# Nanobody variants against the phage tail tube protein GTA-gp10

Target, GTA-gp10 from Alphaproteobacteria: MEAKSIEWIGGQHEFVLNIGQLRALQKNCNAGPEVILLRITTGTWFIDDLIETIRQGLIGAGMSNKEAGPMVLHLFELHGVLEFKPVAIEILTNALVGEDDDPVGEQAGVRQQENSGSSPSSTNEEPQ

Starting nanobody, numbered sequentially along the chain: EVQLVESGGRLVRTGGSLRLSCAASGRTSSIKLYGWFRQAPGKEREVVAAIIRGLTGAWHADFVKGRFTISRDNAKNTVYLQMNSLKPEDTAVYYCAASSIPDIEEGSFDYWGQGTQVTVSS

Structure prediction before any mutation:
């Protein structure tokens, strides 16, 4: 699973949830990763759903435990909690849904495009 | 560009069932969340159910809990709303909507269908 660079309230960092991080996230949130994403999606999340997703994402991408935990907690003390939803959603979505880039399957209704009309800048640098 | 086309709305009697369909086409690979909304005359549009693309996680509003079920057929790129035990207060225009992020807030939905009328009579 490849780390993804995300711009968020803490700056620009790389995130990935490998199997070790997914297991830690599940343990620390007492819920499976899909349930955690659903809670965040629907506004029924617990604070640790956000904190642990971001912290584990940073660790999976190579940040040390000693750095990741304190950094994330410090940011949560300085900012409104809801400002962390977008990055948590992106981290979990990337891990569980991935970038479903299956042009053949998604173009089932229309073959004329061939994806030749896409511009290089439309490769979507924004993770939202 | 993503297009959503709803179908299946009609007149049904109280206690009846109905299945709505929403065909998605275009550049749907960026879509992460599908939802059904409804708007009754004189009321604000409200979310009824939502499903995260590619996952089994589905959410339903409390007012339809146990009666409505959202589902998706990945092969057909179609989202469904199975509506059972219909009541007169379910009368509304039902809209299919899609978002590039899994956030159920109405403002997160970038694409909307034209709506399909469901009318539940006594």
């Amino acid at each position: 699973m490849e780390a993804k660079s995300i711009e968020w309230i803490g700056g620009q960092h790389e995130f990935v949830l490998n199997i070790g991080q997914l297991r830690a996230l599940q343990k620390n949130c007492n819920a499976g990763p899909e349930v955690i994403l659903l809670r965040i999606t629907t506004g029924t999340w617990f604070i640790d759903d956000l904190i642990e997703t971001i912290r584990q994402g940073l660790i999976g991408a190579g940040m040390s435990n000693k750095e990741a935990g304190p950094m994330v907690l410090h940011l949560f003390e300085l900012h409104g909690v809801l400002e962390f939803k977008p990055v948590a959603i992106e981290i979990l979505t990337n891990a569980l849904v991935g970038e479903d880039d299956d042009p053949v399957g998604e173009q089932a209704g229309v073959r004329q495009q061939e994806n030749s009309g896409s511009s290089p800048s439309s490769t979507n640098e924004e993770p939202q | 560009e993503v297009q959503l086309v709803e179908s299946g709305g009609r007149l049904v009697r109280t206690g009846g069932s109905l299945r709505l369909s929403c065909a998605a086409s275009g550049r749907t690979s960026s879509i992460k969340l599908y939802g059904w909304f409804r708007q009754a005359p004189g009321k604000e549009r409200e979310v009824v159910a939502a499903i995260i693309r590619g996952l089994t996680g589905a959410w339903h509003a409390d007012f339809v809990k146990g009666r409505f079920t959202i589902s998706r057929d990945n092969a057909k790129n179609t989202v469904y709303l199975q509506m059972n035990s219909l009541k007169p207060e379910d009368t509304a225009v039902y809209y299919c909507a899609a978002s590039s992020i899994p956030d159920i807030e109405e403002g997160s939905f970038d694409y909307w269908g034209q709506g399909t009328q469901v009318t539940v009579s006594s």

All structures and outcomes were computed rather than measured, with each effect drawn from comparing predicted interfaces.

## 1. G26->L and W59->L

G26->L in CDR1 and W59->L in CDR2 yielded a binder predicted to grip the target far less firmly than the starting baseline. G26 had made no stable contact, whereas W59 had rested against target T42. The variant could not be placed reliably; losing the broad aromatic ring was a plausible cause, but neither change was isolated.

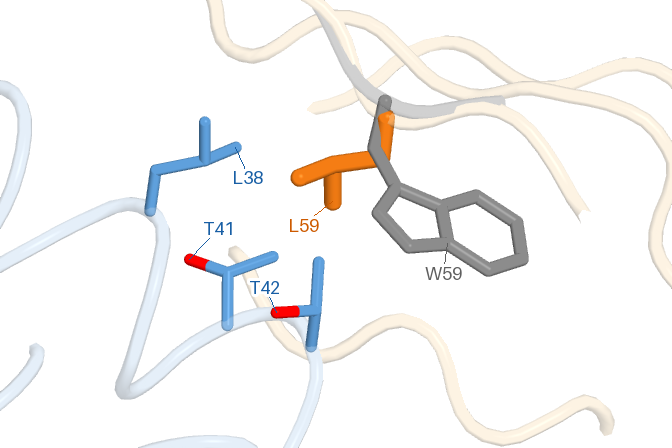
W59->L laid onto the baseline pose near target L38, T41 and T42, with the old side chain gray, the new one orange and target residues blue. Here and below, any dashes link polar atoms that lie close in one sampled model; a bond that most other predictions lack is treated as absent in the text.

## 2. L55->Y and I101->S

L55->Y in CDR2 with I101->S in CDR3 was predicted to weaken binding greatly. L55 had lain against target E34 and V97, while I101 had no consistent partner. Both changes introduced hydroxyl groups at nonpolar positions, but without a dependable pose their effects remained unexplained.

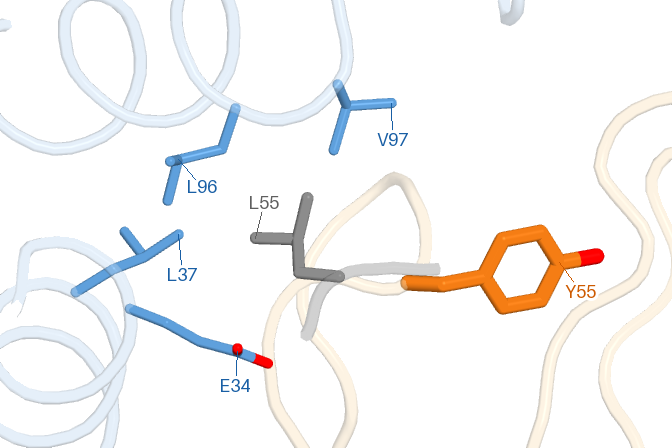
L55->Y beside target E34, L37, L96 and V97.

## 3. S100->L

Taken alone, S100->L in CDR3 was expected to bind less tightly than the baseline. The serine had not engaged the target steadily and the variant's placement was uncertain, so contacts offered no explanation.

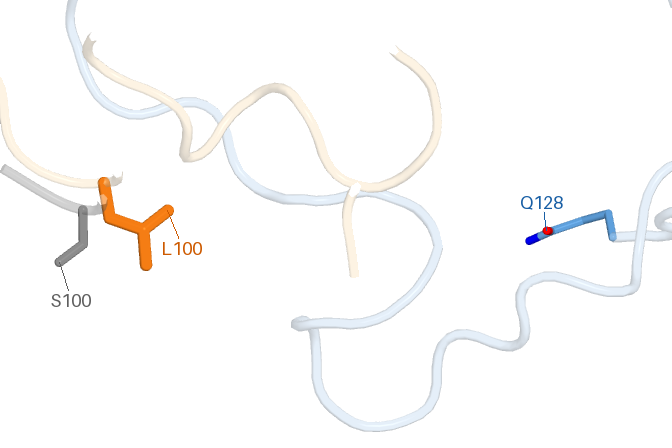
S100->L with target Q128.

## 4. P102->A

P102->A in CDR3 seemed to leave predicted affinity higher, and the variant became the baseline. Proline had pressed against target T41 and I89 and made a backbone hydrogen bond to T41. Alanine kept only that bond, and the pose shifted. Removing the rigid ring may have let the loop settle more comfortably.

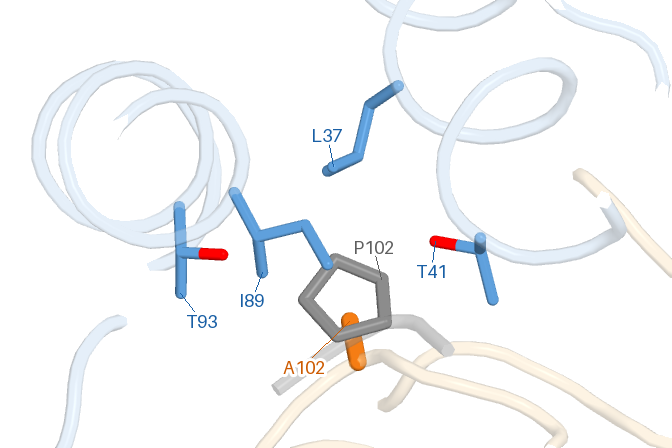
P102->A among target L37, T41, I89 and T93.

## 5. K32->D, L33->V and T56->V

K32->D and L33->V in CDR1, with T56->V in CDR2, gave a far looser modelled grip. K32 had touched target T93, and L33 target T41. T56 had met target E126 and hydrogen-bonded through its backbone to target E34. No trustworthy pose emerged, and the charge reversal, the shortened side chain or the lost hydroxyl could each have contributed.

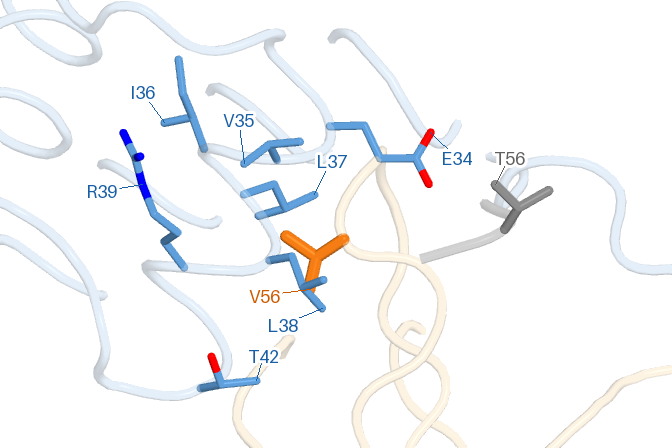
T56->V laid onto the baseline pose near target E34, L37 and L38.

## 6. L55->F, S99->A and S100->K

In the computational screen, L55->F in CDR2 with S99->A and S100->K in CDR3 was predicted to strengthen binding, and all three were kept. L55 had contacted target E34, L96 and V97; phenylalanine exchanged V97 for L37. Binder positions 99 and 100 had no steady partners before or after.

As the binder moved, its R53 reached target V97, while its T56 and G57 lost their backbone hydrogen bonds to target E34. The ring may have suited the target's leucines, though its contribution was not isolated.

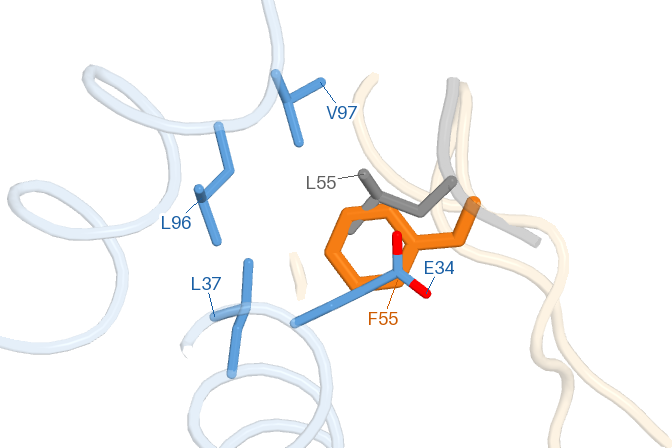
L55->F near target E34, L37, L96 and V97, with the old binder laid onto the new pose.

## 7. G26->R and R53->F

The variant with G26->R in CDR1 and R53->F in CDR2 was expected to bind far less tightly. Position 26 stayed unengaged. R53 had leaned on target V97 and hydrogen-bonded to the backbone of target G98; phenylalanine, whose ring cannot donate that bond, only grazed target V97 and D100.

In the shifted pose, binder G57 regained its bond to target E34, but binder I52 left target T41. Losing the arginine's contacts was a likely contributor.

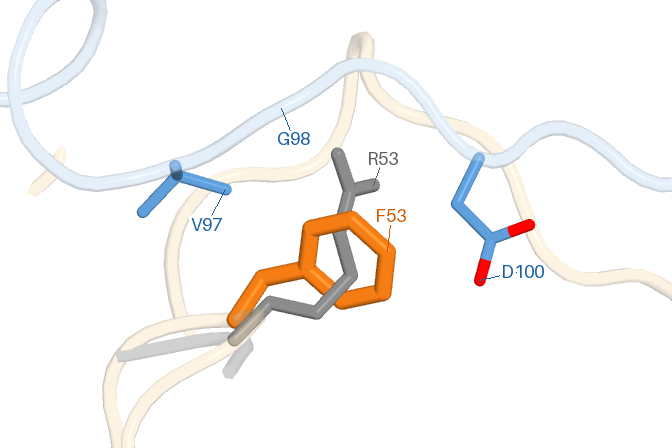
R53->F near target V97, G98 and D100, with the old binder laid onto the new pose.

## 8. G107->S

G107->S in CDR3 appeared to leave predicted affinity about where it was, and the baseline stood. Although the pose moved, neither residue held a lasting contact with the target.

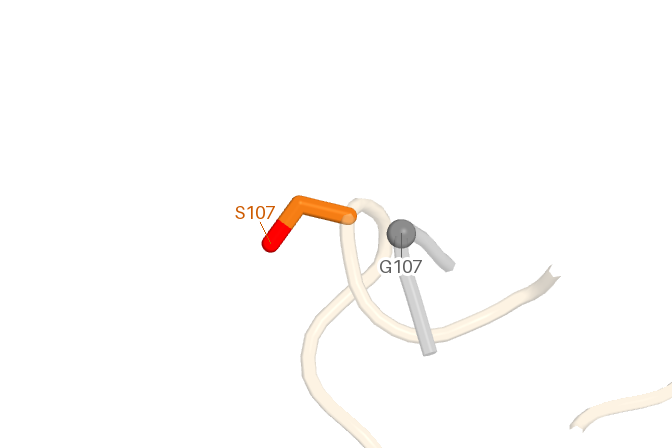
G107->S, with no target residue close enough to be drawn.

## 9. F55->L, I101->V and D103->E

F55->L in CDR2, with I101->V and D103->E in CDR3, yielded a binder predicted to hold on far less firmly. F55 had nestled against target E34, L37 and L96, I101 had brushed target I89, and D103 had formed a salt bridge with target K85. The variant had no reliable placement. Since charge and nonpolar character were preserved, side-chain size or reach probably mattered somewhere among the three.

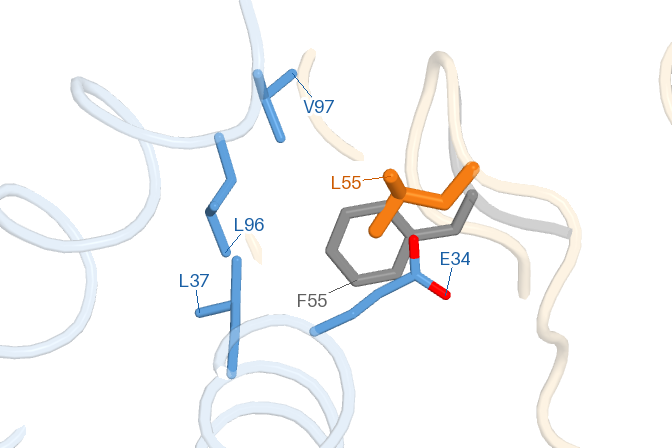
F55->L laid onto the baseline pose beside target E34, L37, L96 and V97.

## 10. A58->G and I101->L

A58->G in CDR2 with I101->L in CDR3 was predicted to strengthen binding, and both entered the baseline. Position 58 gave up a faint contact with target L38. Where isoleucine had merely skimmed target I89, L101 sat against target P86 and I89. The pose shifted, and binder F55 lost target L96. Leucine branches farther from the backbone and may have fitted this nonpolar helical patch better, although the glycine could also have helped.

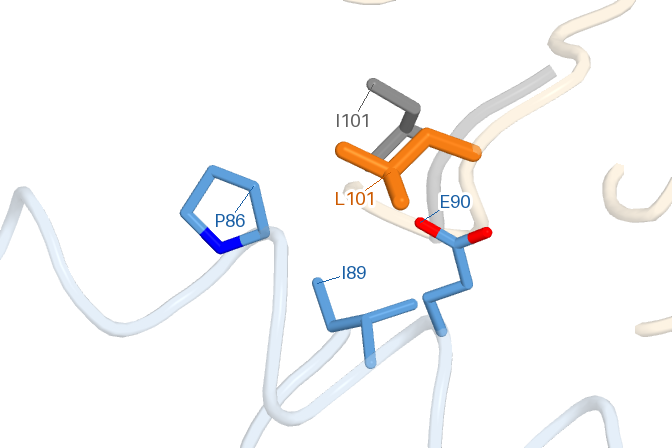
I101->L beside target P86, I89 and E90.

## 11. G54->R and G107->S

The variant with G54->R in CDR2 and G107->S in CDR3 was expected to bind more tightly, and both changes were carried forward. G54 had lacked a stable partner; in the adjusted pose, arginine lay along target V97 and D101. Position 107 again made no steady contact.

Because G107->S alone had been neutral on an earlier baseline, arginine was the likelier contributor. Its long, positive side chain plausibly suited the target's acidic loop, though it showed no salt bridge.

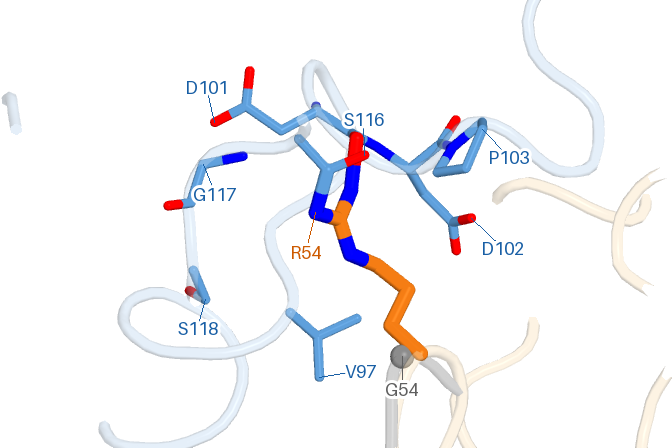
G54->R near target V97, D101 and D102, with the old binder laid onto the new pose.

## 12. R53->W and I104->N

R53->W in CDR2 with I104->N in CDR3 seemed to leave computed affinity much lower. R53 had contacted target V97 and formed a salt bridge with target D102. I104 had covered target T41 and T42, with a hydrogen bond between its backbone and that of T41. No convincing pose remained, perhaps because one change removed a charge and the other a nonpolar surface.

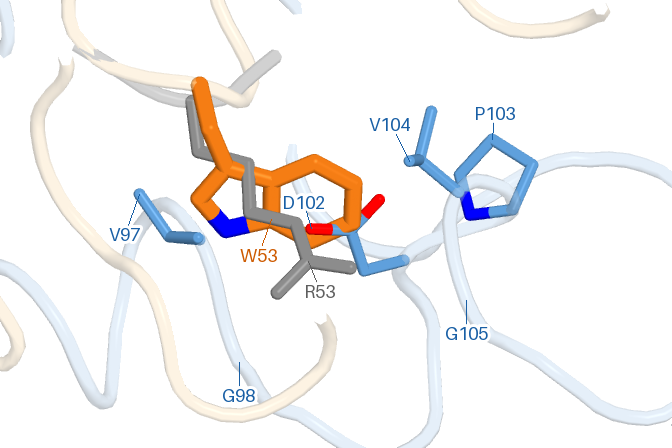
R53->W laid onto the baseline pose near target V97, G98 and D102.

## 13. S29->R and I104->M

S29->R in CDR1 with I104->M in CDR3 produced a weaker predicted grip. S29 had lightly touched target E99, while arginine met target D101 in a shifted pose. Methionine preserved isoleucine's backbone bond and its contacts with target T41 and T42. These contacts did not account for the decline.

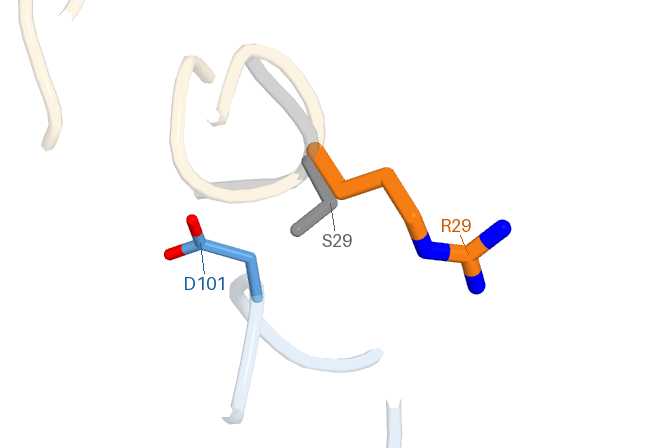
S29->R near target D101, with the old binder laid onto the new pose.

## 14. L33->V

L33->V in CDR1 was predicted to weaken binding sharply. Leucine had rested on target T41, and the valine variant could not be positioned with confidence. The shorter, beta-branched side chain may have failed to reach the threonine or altered the loop, which might also have affected variant 5.

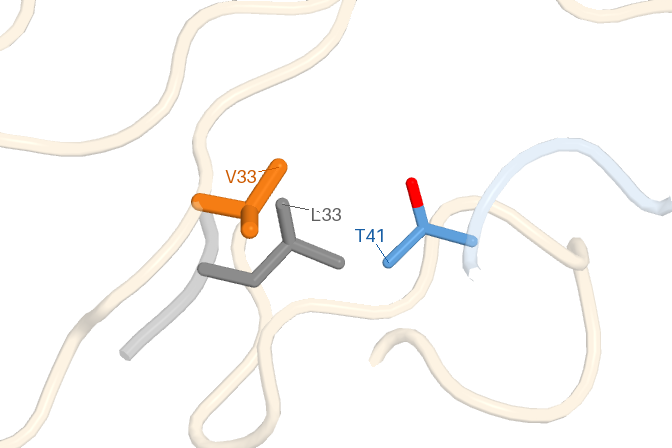
L33->V beside target T41.

## 15. A102->L

Taken alone, A102->L in CDR3 was expected to bind far less tightly. The alanine backbone had hydrogen-bonded to target T41, and leucine left the pose unresolved. As alanine had also outperformed proline, this spot probably had little room for bulk.

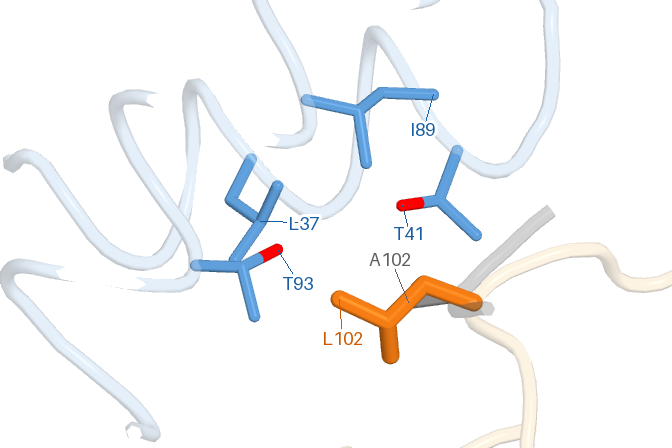
A102->L among target L37, T41, I89 and T93.

## 16. R54->A, A99->G and K100->S

R54->A in CDR2, with A99->G and K100->S in CDR3, appeared to leave predicted affinity far lower. R54 had spanned target V97 and D101, while A99 and K100 had no regular partners. The variant found no dependable pose. Truncating the arginine could have been responsible, as could a more flexible CDR3.

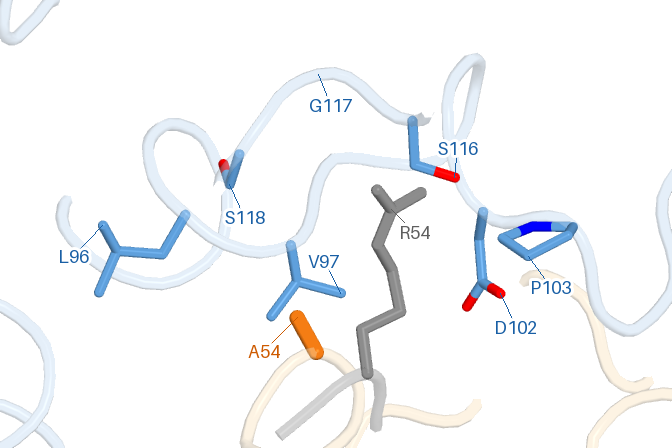
R54->A laid onto the baseline pose near target L96, V97 and D102.

## What the predictions favored

Variant 11 was the overall best, predicted to bind far better than the start, with moderate confidence in its interface. It carried G54->R, L55->F, A58->G, S99->A, S100->K, I101->L, P102->A and G107->S.

Final sequence: EVQLVESGGRLVRTGGSLRLSCAASGRTSSIKLYGWFRQAPGKEREVVAAIIRRFTGGWHADFVKGRFTISRDNAKNTVYLQMNSLKPEDTAVYYCAAAKLADIEESSFDYWGQGTQVTVSS

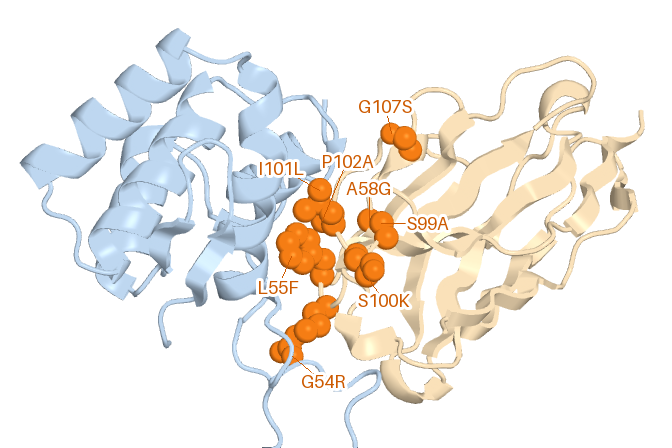
The whole final complex, with the target pale blue, the binder pale orange and side chains that differ from the start as orange spheres.

The predictions favored nonpolar side chains against the target's helices. Binder L33, I52, W59 and I104 covered the patch formed by target L37, L38, T41 and T42, and the backbones of binder A102 and I104 bonded to T41. Phenylalanine at binder position 55 met target E34, and leucine at 101 met target P86 and I89. Complementary charges completed the site: arginines at binder positions 53 and 54 faced target V97 and the acidic D101 and D102, while binder D103 paired with target K85.

The clearest changes to avoid, each tested alone, were valine at binder position 33 and leucine at 100 or 102, with small alanine preferred at 102. Aromatic replacements for R53, truncation of R54 and substitutions of W59, D103 or I104 were also disfavored, though only in combination with other changes.